# Editing a minibinder against a Mesorhizobium META domain protein

The starting design was an 82-residue minibinder that sat with its first strand paired to a strand of the target and its second helix resting alongside. That target was a META domain-containing protein from an unclassified Mesorhizobium, possibly just one domain of it. Every structure and outcome here was computed rather than measured, and real binding may differ.

Target sequence: MQARITVDDKLLFISDMRHQVDPLADVPQTIMLKMVSPSAEPTASIFDQLWLVDYVDGIGAIAAPQATFRVSEAGKAGGSGPCNTYFATAKLDGQTIVIRDIGSTYKACAPEVMAEEKALFDALAKAASYRVEAGKLIISDKDDREILRFSAAS

Starting binder: SLPDLEILIKPFSDDRMRLVAESRDRRLLRRLAARLRASGLGEVRAYPNAVIFTFPKRVGEGDGFSRVRDLLDPFFAEVRAQ

Along the strand, binder I7 and I9 made backbone hydrogen bonds with target Y106 and S104, while binder L8 and K10 leaned on target F87. From the helix, binder F65 lay against a patch including target I102 and F121, and binder R69, L72, D73 and F76 gathered around target Y106. Salt bridges joined binder K57, R69 and D70 to target D101, E117 and K118, respectively.

## P3E and F76Y

Together, P3E and F76Y made predicted binding stronger. Binder position 3, in a loop, had no lasting target contact in either form. On the second helix, Y76 kept the ring's contacts with target Y106 and A108, reached K107 and hydrogen-bonded to the Y106 backbone. That bond was a tempting explanation, but two edits came at once and the pose shifted, so neither could take the credit. This candidate became the running best.

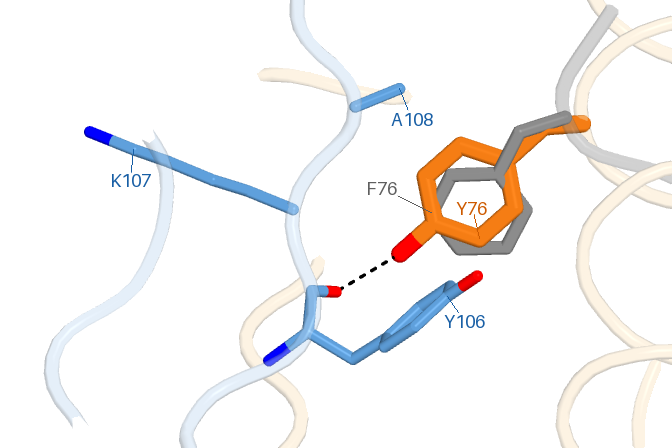
F76Y, with the old side chain in gray, the new in orange, and target Y106, K107 and A108 in blue. Each close-up shows one of several predicted models, with close polar atoms joined by dashes; the text goes by what most predictions agree on, which may be fewer bonds.

## M17E

Once M17E was introduced, the binder was predicted to bind far more weakly. Binder M17, on the second strand, had only grazed target I102, and the candidate could not be placed reliably. A charge may have been unwelcome in a nonpolar spot, though so faint a contact explained little. The edit was dropped.

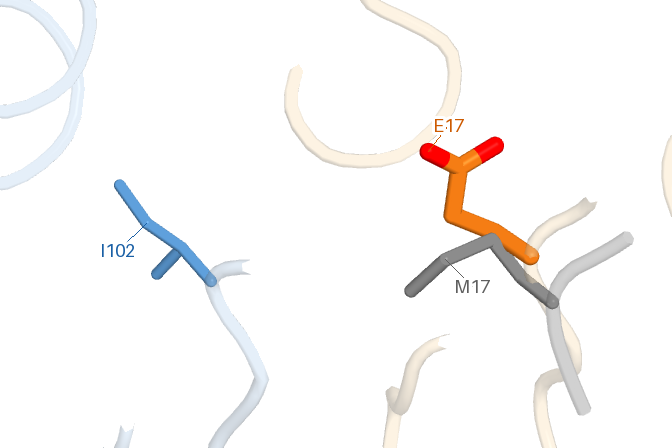
The binder's M17E beside target I102.

## P11K and Y76N

With P11K and Y76N installed, the binder proved about equivalent in the prediction. On the first strand, K11 kept proline's contact with target D101 and added a salt bridge to it. Binder N76 lost the tyrosine's contacts with target Y106 and K107, keeping only A108, while binder D73 gained a backbone hydrogen bond to target Y106. Gains and losses may have cancelled, and neither edit was kept.

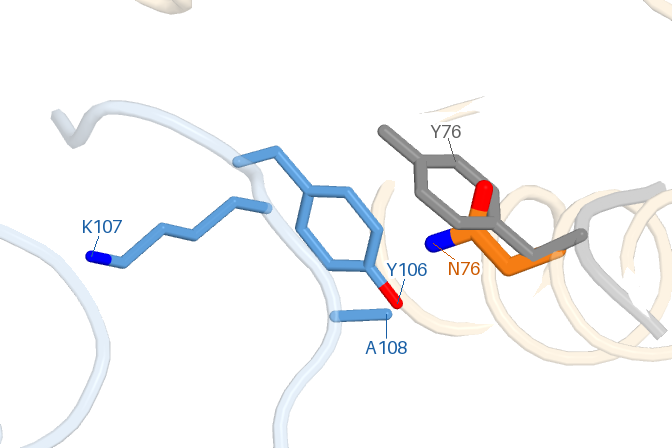
Y76N beside target Y106, K107 and A108.

## L8F

L8F made modelled binding weaker. On the first strand, leucine had rested against target F87 and T105. Phenylalanine kept T105 but traded F87 for the target's own M17. The pose shifted, and binder F65 lost target I102, suggesting that the larger ring could not fit without moving its neighbours. Leucine stayed.

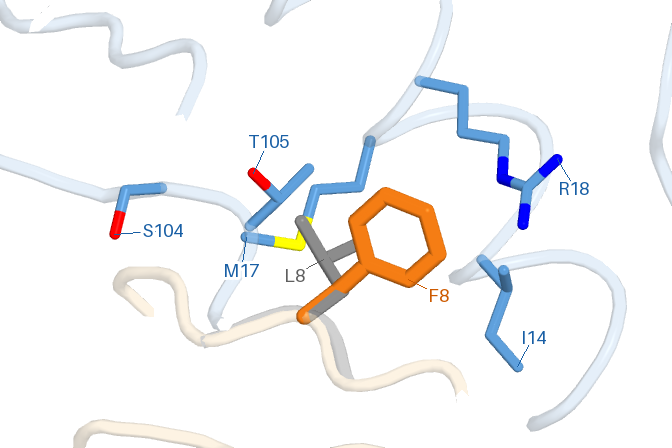
L8F near target I14, M17, R18, S104 and T105, with the old binder laid onto the new pose.

## I7L

Once I7L was introduced, predicted binding weakened. This first-strand position kept both its backbone hydrogen bond and its packing with target Y106. The pose moved and even gained contacts elsewhere, so the contacts did not explain the loss. Perhaps isoleucine, branched close to the backbone, supported the strand better. The edit was set aside.

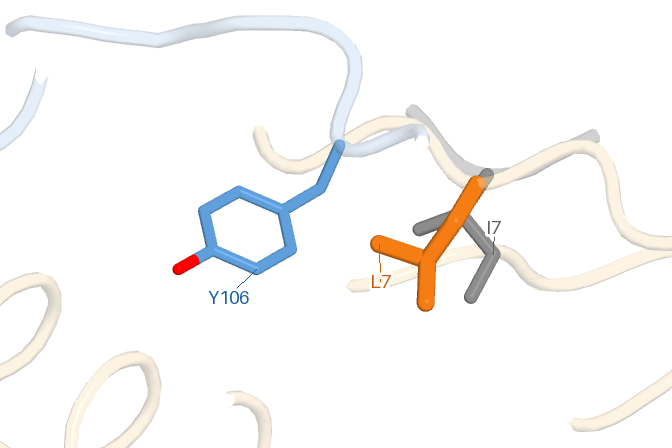
I7L against target Y106.

## Y76N

With Y76N installed alone, the candidate was predicted to be an inferior binder and was discarded. The short amide again touched only target A108, giving up Y106 and K107. Since the same edit had been roughly neutral alongside P11K, that lysine had probably compensated, plausibly through its salt bridge to target D101.

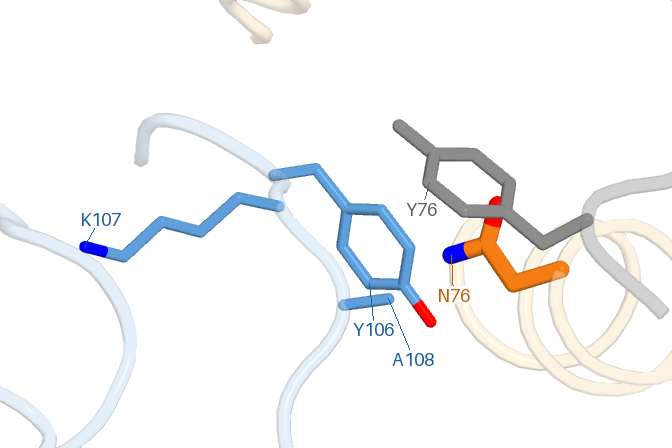
The single edit Y76N near target Y106, K107 and A108.

## D73Y

D73Y made computed binding far weaker. From the second helix, aspartate had hydrogen-bonded to target Y106, but with tyrosine no trustworthy pose emerged. A bulky ring may have crowded a site suited to a short hydrogen-bond acceptor. Aspartate remained.

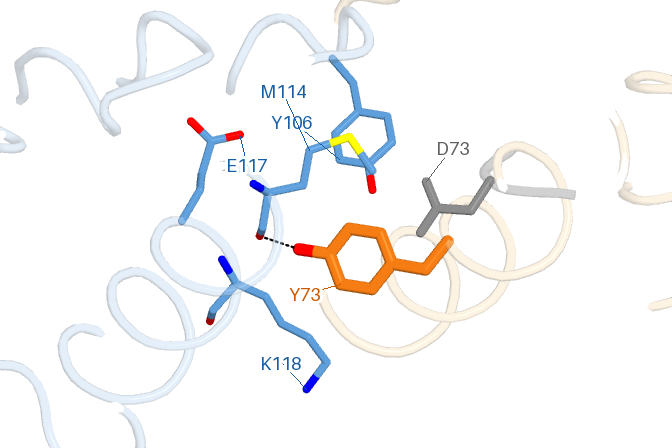
D73Y among target Y106, M114, E117 and K118.

## Y76I and R80Y

Once Y76I and R80Y were introduced on the second helix, expected affinity fell. Binder I76 touched target Y106 but lost the hydrogen bond and the contacts with K107 and A108. Binder Y80 settled against target A108, which arginine had only brushed. Losing the ring at 76 may have outweighed that gain, although the edits were not separated. Neither went forward.

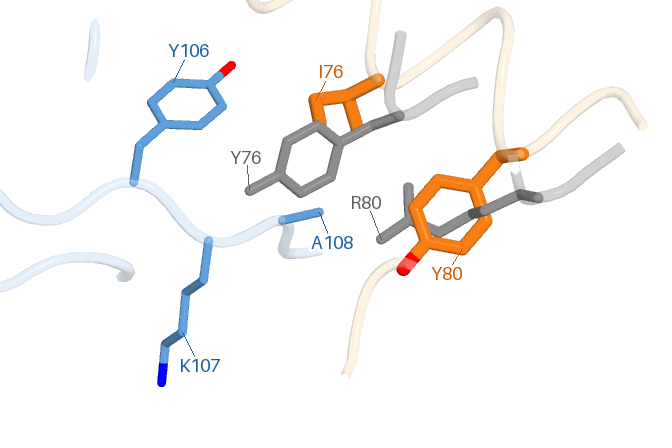
Y76I and R80Y beside target Y106, K107 and A108.

## E22R

With E22R installed, the candidate proved a superior binder in the prediction. Neither residue at this second-strand position held a steady target contact. Elsewhere, binder F65 lost its packing with target I102, as did binder Y76 with target Y106, so the contacts offered no explanation. Reversing the charge might have acted at long range or within the binder itself. E22R joined the running best.

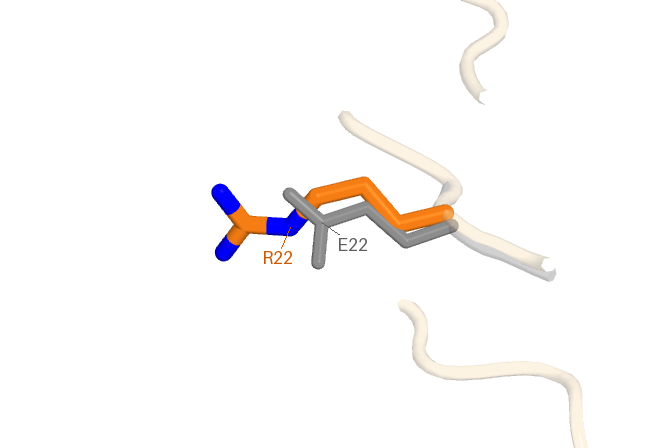
E22R, with no target residue near enough to draw.

## A34D

A34D made predicted binding essentially no different. This position on the binder's first helix had no persistent target contact before or after, which presumably let it tolerate a charge. The edit was not retained.

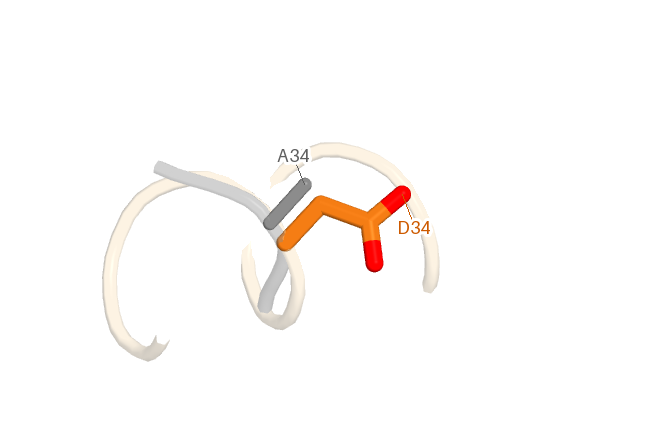
A34D, with no target residue close enough to appear.

## L8R and F65L

Once L8R and F65L were introduced, modelled binding became far weaker. Binder position 8 moved from target F87 to T105, and position 65, on the second helix, from target F121 to I102. Binder D63 also lost target I102 and F121, while binder S66 gained hydrogen bonds to target K118 and D122. Withdrawing nonpolar side chains from both target phenylalanines plausibly cost more than those bonds returned, but neither edit could be blamed alone. Both were dropped.

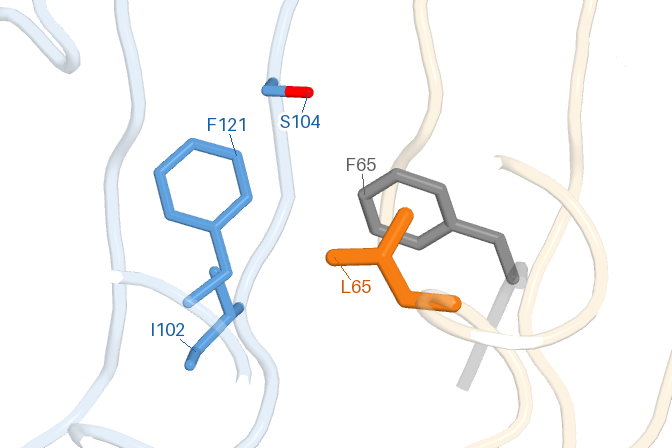
F65L among target I102, S104 and F121.

## Y76F

With Y76F installed, the binder was predicted to be about equivalent. Phenylalanine lost the hydrogen bond to the target Y106 backbone but lay against Y106, K107 and A108. Set beside the asparagine result, this suggested that the ring mattered more than its hydroxyl, at least in this background. The running best kept tyrosine.

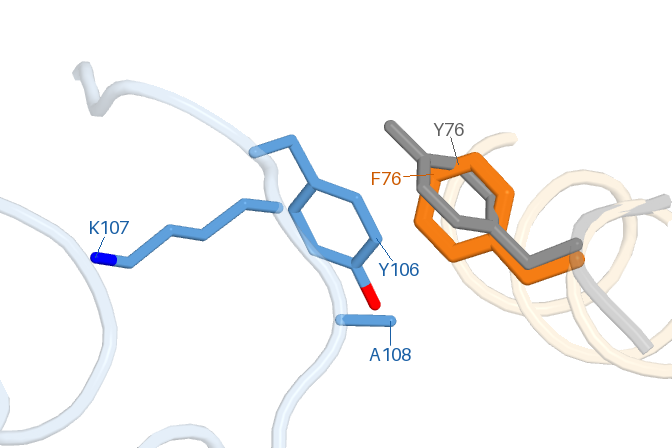
Y76F against target Y106, K107 and A108.

## I9A

I9A made little difference to computed binding. Alanine lost the side-chain contact with target Y106 but preserved the first strand's backbone hydrogen bond to target S104, while nearby contacts rearranged. The backbone thus seemed to do the main work here. Isoleucine stayed.

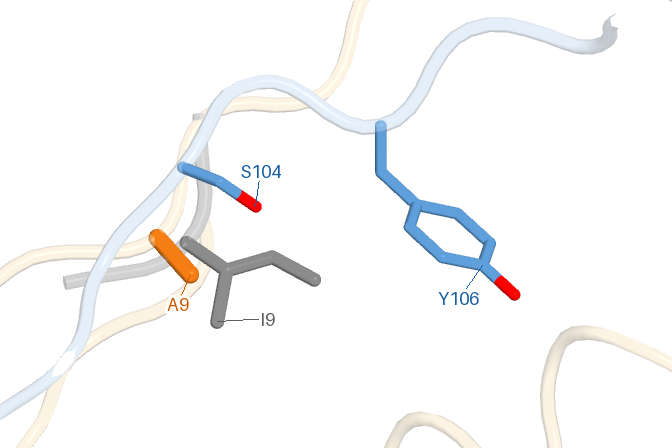
I9A beside target S104 and Y106.

## I7K and P11Q

Once I7K and P11Q were introduced, the candidate became a far weaker binder in the prediction. Binder I7 had paired with and leaned on target Y106, and binder P11 had touched target D101. The new pose was too uncertain to read. Strand pairing may have been disrupted by either edit or both, and neither was kept.

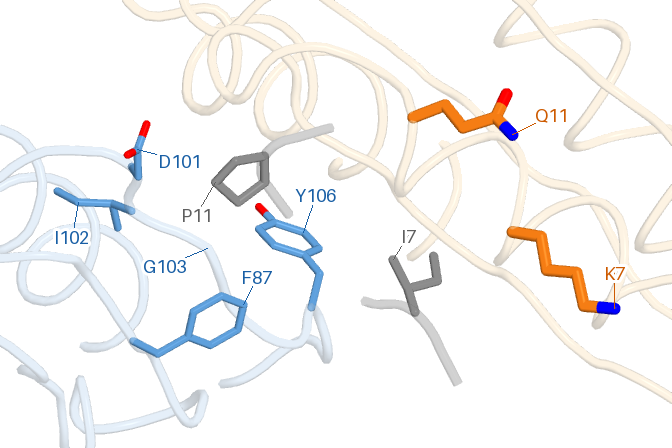
I7K and P11Q laid onto the earlier design's pose, near target F87, D101, I102, G103 and Y106.

## D73E

With D73E installed, the binder proved inferior in predicted affinity. Glutamate preserved the charge but only skimmed target Y106, losing the hydrogen bond. Together with D73Y, this suggested that the site needed aspartate's particular reach. The running best was unchanged.

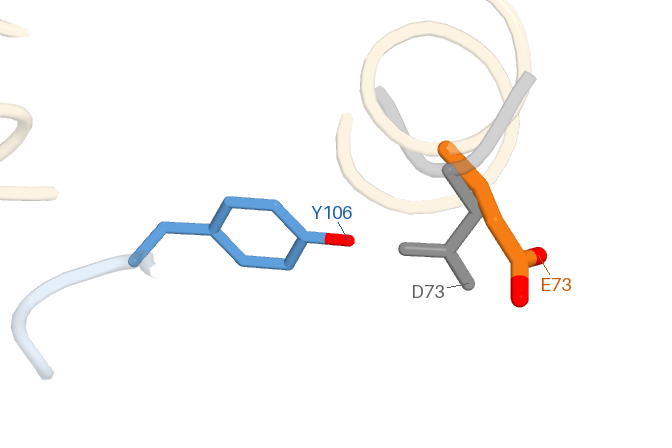
D73E beside target Y106.

## D63R

D63R made predicted binding far stronger. In the loop before the second helix, aspartate had touched target I102 and F121 while sitting close to another negative charge, target D122. Arginine formed a salt bridge with D122 and rested on target A125, and binder F65 regained target I102, G103 and S104. Turning repulsion into attraction was the likely reason, perhaps helped by that restored packing. This candidate became the running best.

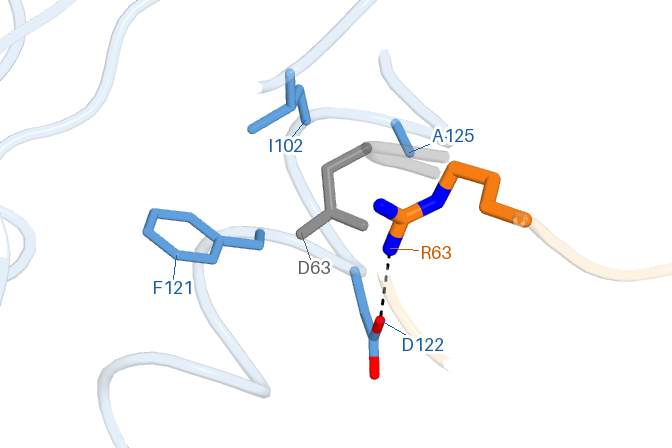
D63R near target I102, F121, D122 and A125, with the old binder laid onto the new pose.

## M17L

Once M17L was introduced, expected binding weakened. Leucine lost the binder methionine's glancing contact with target I102, and binder R80 lost a hydrogen bond to the target A108 backbone. Since both charged and nonpolar replacements had fared worse, methionine's length or flexibility may have mattered. The edit was dropped.

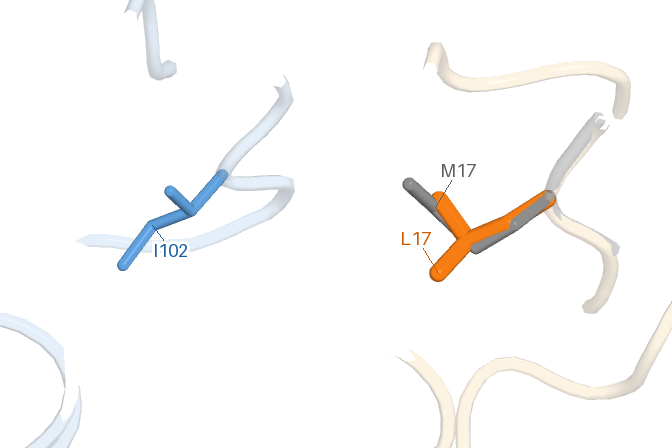
The binder's M17L near target I102.

## The resulting design and what the target favored

The best design overall carried P3E, E22R, D63R and F76Y. It was predicted to bind far better than the start, with a confidently modelled interface.

Final binder: SLEDLEILIKPFSDDRMRLVARSRDRRLLRRLAARLRASGLGEVRAYPNAVIFTFPKRVGEGRGFSRVRDLLDPFYAEVRAQ

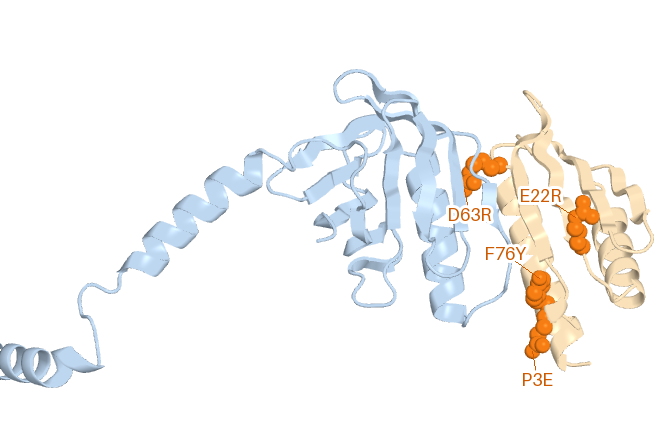
The whole final complex, with the target in pale blue, the binder in pale orange and the side chains changed from the start as orange spheres.

The predictions favored a binder strand paired with target S104 and Y106, with isoleucine at position 7 and leucine at 8 against target F87. Binder position 9 tolerated alanine, and lysine at 11 looked useful opposite target D101, though only indirectly. Around target Y106 and A108, they favored a short aspartate at binder position 73 and an aromatic ring at 76.

Toward the target's helix, the clearest preference was for arginine at binder position 63, facing target D122. Binder F65 and L72 supplied packing, and K57, R69 and D70 kept their salt bridges, though none was edited alone. Methionine at binder position 17 and arginine at 22 were also preferred, for less evident reasons.

What the predictions discouraged was an acid facing target D122, longer or bulkier side chains at binder positions 8 and 73, and loss of the ring at 76. Even swaps as mild as I7L, M17L and D73E lowered predicted affinity, so shape appeared to count as well as chemical class.